Q: The target is subunit IIA of the mannose-specific PTS transporter from Gammaproteobacteria: MKALKGQTGWKKRPLRPRLPQRQKPPHRPNPWGPNDYMVIGLARIDDRLIHGQVATRWTKETNVTRIIVVSDEVAADTVRKTLLTQVAPPGVTAHVVDVAKMIRVYNNPKYAGQRVMLLFTNPTDVERIVEGGVKITSVNIGGMAFRQGKTQVNNAISVDAKDIEAFKKLNARGIELEARKVSTDPKLKMMDLIAKVDK

The starting binder is a nanobody, numbered sequentially along its chain: QVQLVESGGGSVQAGGSLRLSCAASGYTVSTALNAWFRQAPGKGDERVAVIFLGLNIQNYADSVKGRFTISQDNAKNTVYLQMNSLKPEDTALYYCASLIGDVSYFRYSNWGQGTQVTVSS

This is the structural model for those sequences.
Amino acid sequence: MKALKGQTGWKKRPLRPRLPQRQKPPHRPNPWGPNDYMVIGLARIDDRLIHGQVATRWTKETNVTRIIVVSDEVAADTVRKTLLTQVAPPGVTAHVVDVAKMIRVYNNPKYAGQRVMLLFTNPTDVERIVEGGVKITSVNIGGMAFRQGKTQVNNAISVDAKDIEAFKKLNARGIELEARKVSTDPKLKMMDLIAKVDK
Amino acid sequence: QVQLVESGGGSVQAGGSLRLSCAASGYTVSTALNAWFRQAPGKGDERVAVIFLGLNIQNYADSVKGRFTISQDNAKNTVYLQMNSLKPEDTALYYCASLIGDVSYFRYSNWGQGTQVTVSS
Repeated sequence: MKALKGQTGWKKRPLRPRLPQRQKPPHRPNPWGPNDYMVIGLARIDDRLIHGQVATRWTKETNVTRIIVVSDEVAADTVRKTLLTQVAPPGVTAHVVDVAKMIRVYNNPKYAGQRVMLLFTNPTDVERIVEGGVKITSVNIGGMAFRQGKTQVNNAISVDAKDIEAFKKLNARGIELEARKVSTDPKLKMMDLIAKVDK
Repeated sequence: QVQLVESGGGSVQAGGSLRLSCAASGYTVSTALNAWFRQAPGKGDERVAVIFLGLNIQNYADSVKGRFTISQDNAKNTVYLQMNSLKPEDTALYYCASLIGDVSYFRYSNWGQGTQVTVSS
């Protein structure tokens, strides 16, 4: 099964002998038009990742062809990567990349126009890819399991101070933060849930 | 009720071998991801081996590759860890774990109590 493997988009080696190579100057704005980027059909935080019926329903409703799990921890775990690439719904491919790789893939015109779902286990990694230039206007929070050191804000979501800081940064950028387990649930504003526990 | 019972631990000299057994009840090992973990004195848990036959997964920590082999006997509902060329740093409490159901969540739902392995110089 094909997956976005580690640095598979990197093939460049300088010619031999190596000439001094000048990177193209950065352009402002980006010289590529709206079709020069991946289309992010959904950005979702769900620490169950590609979990059962929930992931299947979201893929159909968003019409994505790819699920990209974005996590340094998951990308470093060969067993989790293998499992995730093999549990994708029919008609959808699953990929696992670390945060740095996601930023590179997003900026690579080879992948322009592909419609993807991004899955994260935490909001810190979402903020990291947004900081790296990945364009996200809305984040769904589907699940963040309780662990020692976290405070529960509803039945499916628990947060610690690091999570709250990341959500605040995302909110300050004007990104919608909506909590729903499935698309038919009413949207809850994540910042309202956080206000219950953030003094 | 799921139970995991480890056996086969003991003391052995460096270079020796042991085979650990994890007898499972309450689920079928062939339908689950099964793993061996170890905890050395004063250290955190280390996942040393994983088997999931449904997806042809057998995977090992770098520290044990080439020396340890995970296997299972589906008729006996038992998971094994064959440990060869043992070193003093392999001294640890060894315990098995199972992940039943949604493997994407990657949370081990059942844990054994463990069997001690001591490797002397």

Where do they meet?

A: The site combines a helical stretch of the target, including V79, R80, T82, L83 and Q86, with loop residues such as D47, R48, I50 and H51. The binder's CDR2 lies along the helix, its CDR3 reaches both helix and loops, and its framework R47 forms a salt bridge with target D77. All structures and binding outcomes here are computed, not measured.

Q: What does L33R+D102E do to the binder?

A: Predicted affinity decreases sharply. Originally L33 grazes target V79 and L83, and D102 rests against target H51. The variant cannot be placed reliably, so its contacts are unknown. Arginine may suit that hydrophobic patch poorly.

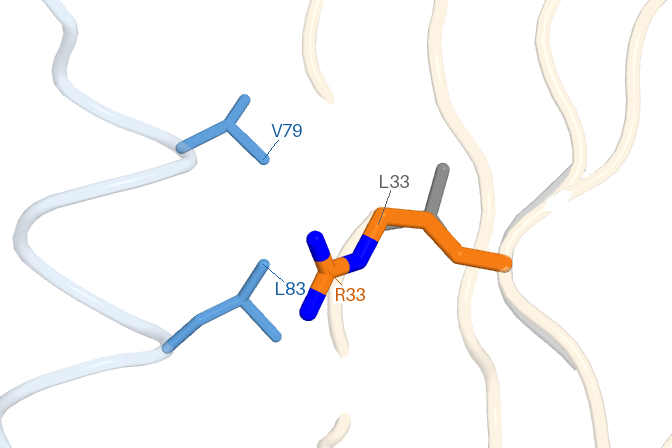
L33R is shown near target V79 and L83 with the variant laid onto the earlier pose, the old side chain gray, the new one orange and target residues blue. These views use one predicted model apiece and draw its polar contacts as dashes; the text counts only contacts that most of the models share.

Q: And F52L+Y105R?

A: The calculation disfavors it. F52 in CDR2 sits against target L83, which the smaller leucine hardly reaches. Y105 in CDR3 lies against target D47 and R48, and arginine there gains a salt bridge with the first but brings like charge near the second. Binder S104 also loses its hydrogen bond to the target's R48 backbone.

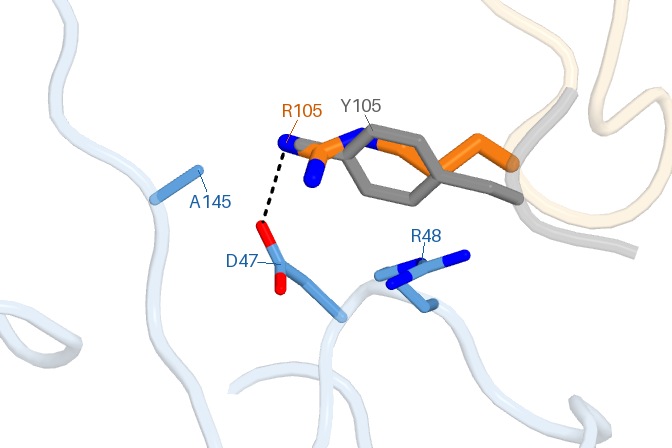
Y105R is shown with target D47, R48 and A145.

Q: What about S104A+Y105T?

A: Predicted affinity increases, making this the best design so far. S104 hydrogen-bonds to the target backbone at R48 and I50, whereas alanine nestles among target L83, L84 and V87. T105 touches target R48 and H51, leaving the tyrosine's contact with target D47 behind, and binder R107 gains a salt bridge to that aspartate and contact with target R48. The loop seems to settle into a better hydrophobic and charge match, though neither edit can be credited alone.

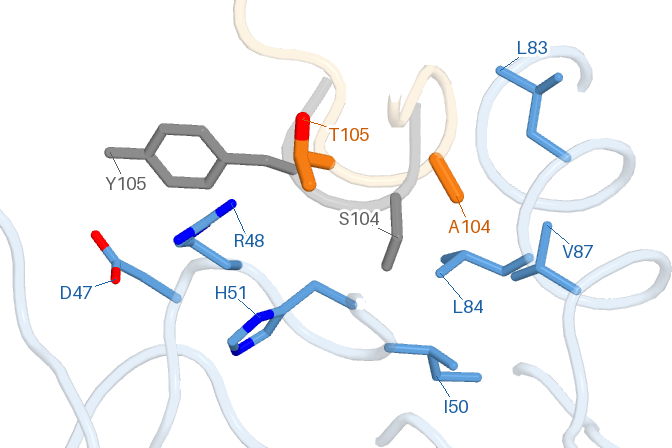
S104A+Y105T is shown with target D47, R48, I50, H51, L83, L84 and V87.

Q: Building on that, what does F52R+D102A give?

A: It is strongly disfavored by the calculation. Beforehand, F52 meets target L83 and D102 only brushes target R48, H51 and G52. No dependable binding geometry emerges afterward. Putting a charge in place of a ring beside leucine is a plausible cost.

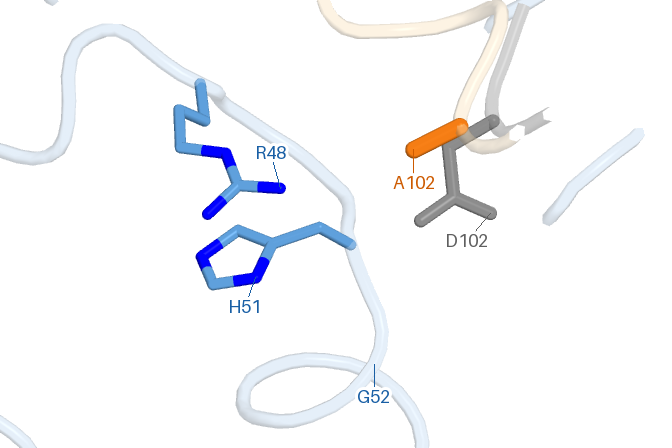
D102A is shown with target R48, H51 and G52.

Q: How does I57M+N59Y fare?

A: Predicted affinity decreases. In CDR2, methionine keeps the isoleucine's contacts with target V79 and T82 and adds L83, while tyrosine meets target V79 as asparagine does. Binder L33 gains contact with target L83, but A104 loses it. The new side chains may shift how the binder sits on the helix.

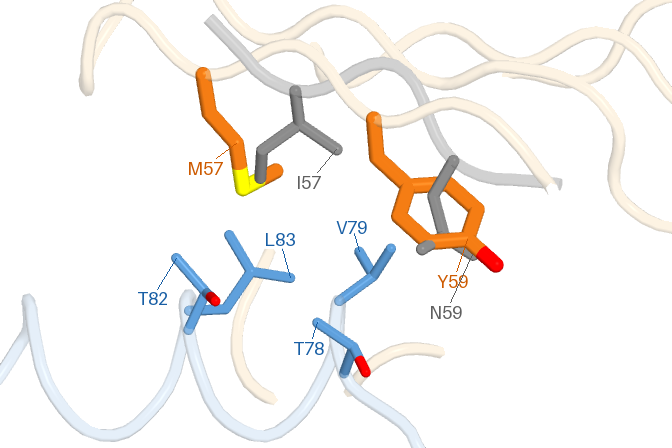
I57M+N59Y is shown with target T78, V79, T82 and L83.

Q: What happens with Y108F+S109E?

A: The calculation favors it, and it becomes the best design so far. Neither CDR3 position touches the target consistently, before or after, so the contacts do not explain the gain.

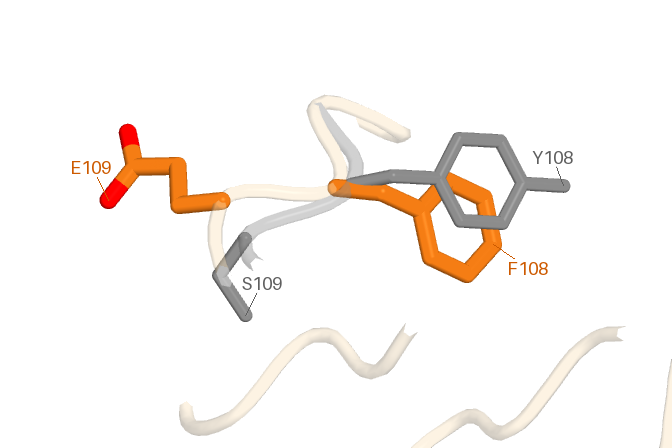
Y108F+S109E is shown, with no target residue close enough to draw.

Q: And L55T+N59Y?

A: This pair lowers predicted affinity. L55 in CDR2 spans target L83 and Q86, but the shorter, more polar threonine keeps only Q86. Tyrosine at 59 again just meets target V79. Binder L33 gains contact with target L83 and R107 hydrogen-bonds to the target's D47 backbone, evidently without compensating. Lost hydrophobic coverage could be responsible, as could N59Y, which appears in both disfavored CDR2-only pairs.

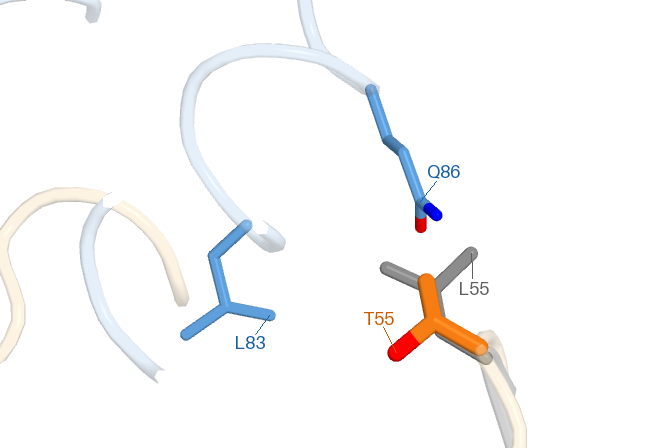
L55T is shown with target L83 and Q86.

Q: What does I57L+F106W do?

A: Predicted affinity is essentially unchanged, so the edits are not kept. I57 lies against target T82 and L83, while leucine only skims target V79, and binder L33 picks up contact with target L83. Tryptophan covers target V79, R80 and L83 just as F106 does, suggesting room for a larger ring at this CDR3 position.

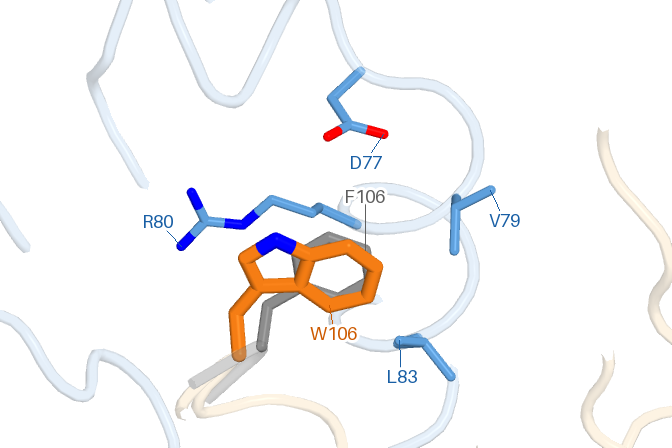
F106W is shown with target D77, V79, R80 and L83, the old binder laid onto the new pose.

Q: What about D102S+F106Q?

A: Predicted affinity falls steeply. In the best design so far, D102 touches target H51 and hydrogen-bonds to the target's G52 backbone, while F106 covers the helix. The variant's placement is too uncertain to read contacts from. Polar glutamine probably substitutes poorly for the ring, though the shorter serine may also cost something.

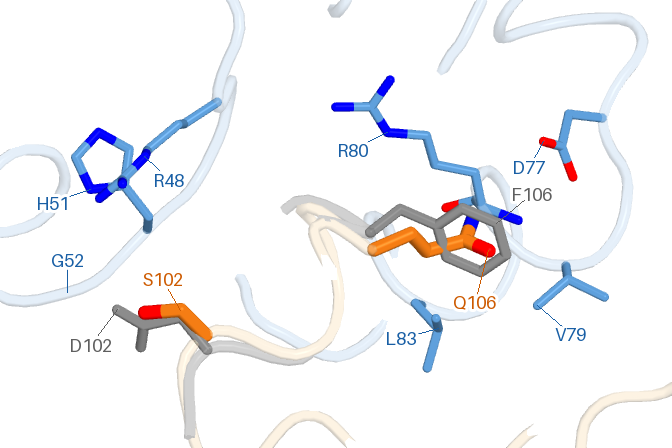
D102S+F106Q is shown with target R48, H51, G52, D77, V79, R80 and L83.

Q: How does A104T+R107Y come out?

A: The calculation disfavors it heavily. Threonine keeps the alanine's contacts with target L84 and V87 and hydrogen-bonds to the target's I50 backbone, but gives up target L83, which binder L33 now touches. Tyrosine makes no lasting contact, whereas R107 pairs with target D47 and lies against target R48. Losing that salt bridge probably matters, even though it also removes a nearby like charge.

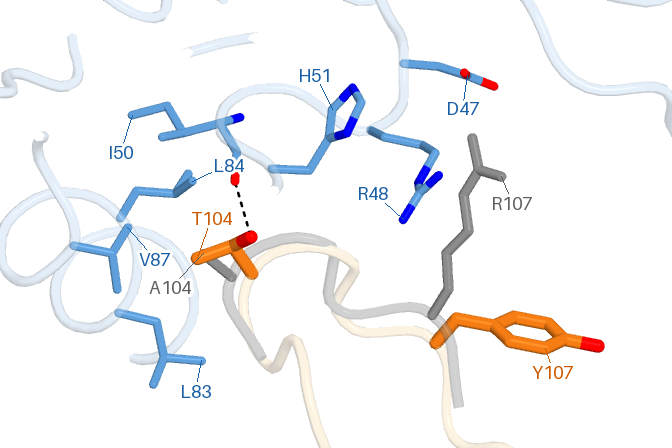
A104T+R107Y is shown with target D47, R48, I50, H51, L83, L84 and V87.

Q: And I57M+F106W?

A: Predicted affinity stays about level, and the best design so far stands. Methionine meets target V79 and T82, where isoleucine meets T82 and L83, and tryptophan again preserves the phenylalanine's contacts. Binder L33 gains target L83, while D102 slips off target H51. Methionine's tolerance here hints that N59Y is the costlier half of I57M+N59Y, although the backgrounds differ.

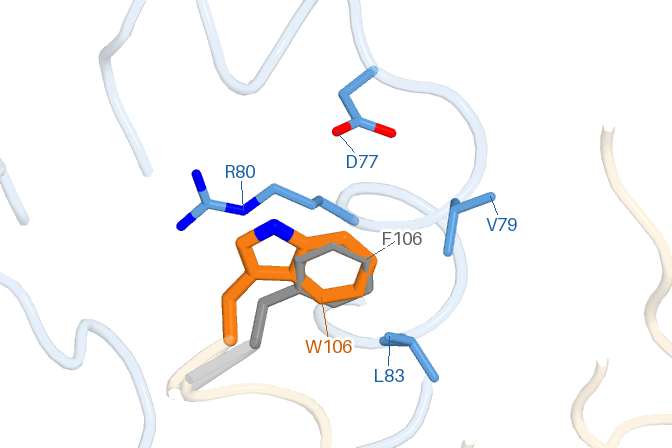
F106W is shown with target D77, V79, R80 and L83.

Q: What is the effect of V50L+F52D?

A: There is a large decrease in predicted affinity. Leucine at 50 in CDR2 meets target V79 more fully than valine does, but aspartate abandons the contact F52 makes with target L83. Binder L55 also loses target Q86, and D102 loses target H51. A small charged group seems a poor partner for this hydrophobic surface.

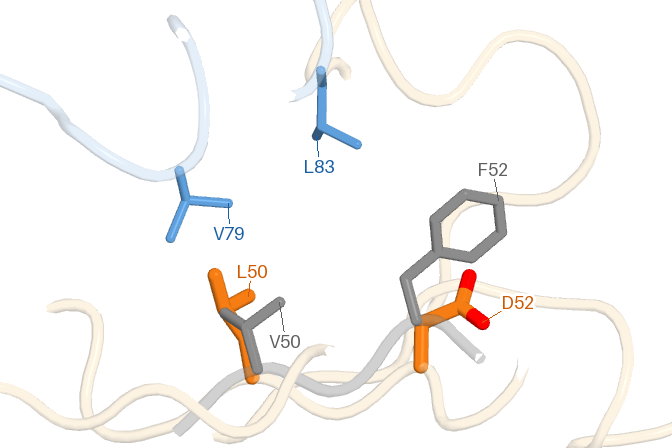
V50L+F52D is shown with target V79 and L83.

Q: What about L33R+F52M?

A: It is strongly disfavored by the calculation. L33 in CDR1 lightly touches target L83, and F52 rests against it. The variant finds no trustworthy placement, as with the other L33R variant. That casts suspicion on the arginine, but losing the ring could contribute too.

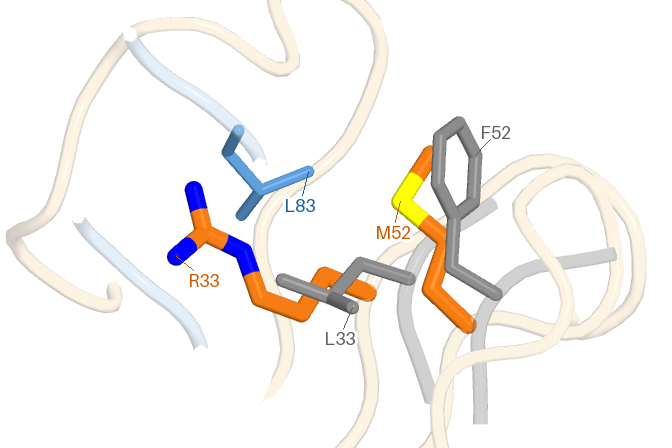
L33R+F52M is shown with target L83.

Q: And F52L+I57T?

A: Predicted affinity drops markedly. F52 and I57 both contact target L83, and neither replacement holds onto it. Threonine retains only a faint touch on target T82. Binder V50 gains contact with target V79, but shrinking both side chains apparently leaves too much of the helix uncovered.

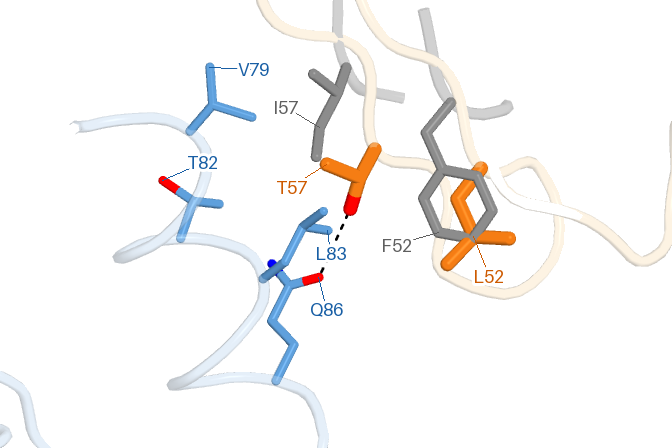
F52L+I57T is shown with target V79, T82, L83 and Q86.

Q: What does L99I+D102Q do?

A: Predicted affinity increases, and this is now the best design so far. Position 99 in CDR3 stays off the target with either residue. Glutamine keeps the aspartate's contact with target H51 and its hydrogen bond to the target's G52 backbone, so a negative charge appears unnecessary there. Binder L33 gains contact with target L83, but it also does so in disfavored variants, leaving the improvement largely unexplained.

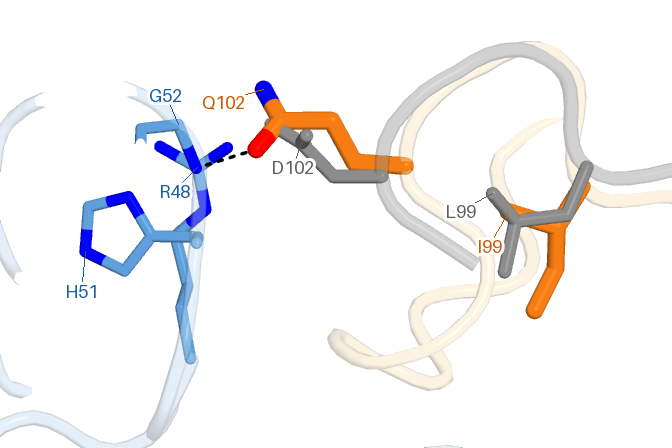
L99I+D102Q is shown with target R48, H51 and G52.

Q: How does A104I+F106G fare?

A: The calculation disfavors it by a wide margin. Isoleucine keeps target L83 and L84 and forms a backbone hydrogen bond with target R80, but loses the alanine's contact with target V87. Glycine merely grazes target R80, giving up the ring's coverage of the helix. Binder L33 loses target L83 and Q102 loses target H51 and G52, while R107 picks up target R147. Removing the ring and enlarging position 104 may together unseat the loop.

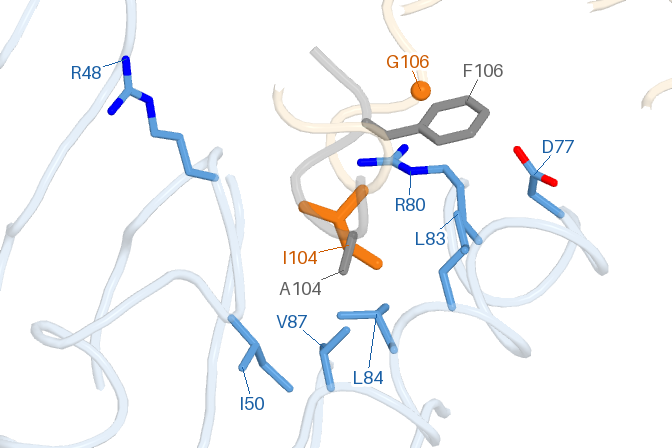
A104I+F106G is shown with target R48, I50, D77, R80, L83, L84 and V87.

Q: Which design is best overall?

A: The one carrying L99I+D102Q+S104A+Y105T+Y108F+S109E, all in CDR3. Its predicted affinity is far higher than the starting binder's, and its interface is modelled with confidence.

Its sequence is: QVQLVESGGGSVQAGGSLRLSCAASGYTVSTALNAWFRQAPGKGDERVAVIFLGLNIQNYADSVKGRFTISQDNAKNTVYLQMNSLKPEDTALYYCASIIGQVATFRFENWGQGTQVTVSS

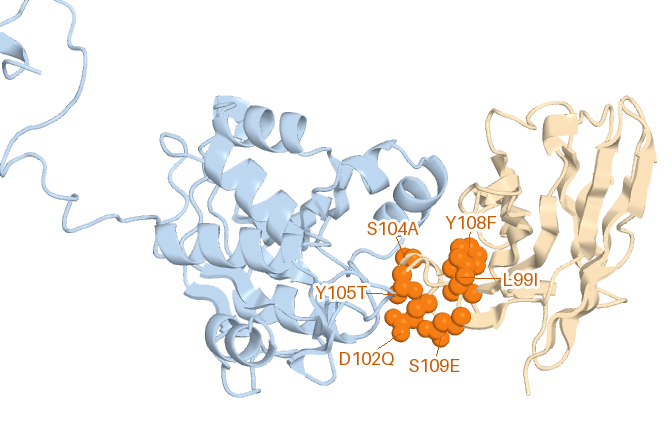
The final complex is shown with the target pale blue, the binder pale orange and side chains that differ from the start as orange spheres.

Q: So what does this target want from a binder?

A: The predictions favor hydrophobic coverage of the target helix around V79 and L83. Binder F52 and F106 supply aromatic rings, supported by L33, L55 and I57. Every variant replacing F52 is disfavored, while position 106 tolerates tryptophan and position 57 tolerates leucine or methionine. Small, nonpolar A104 fits among target L83, L84 and V87.

Around that patch, the favored design pairs binder R47 with target D77 and binder R107 with target D47. Binder T105 lies against target R48, and Q102 meets target H51 and the G52 backbone.

The calculations argue against charge at binder positions 33 and 52, threonine at 55 or 57, tyrosine at 59, enlarging A104, and losing the ring at 106 or the arginine at 107. Since every variant combines edits, each of these preferences remains an inference.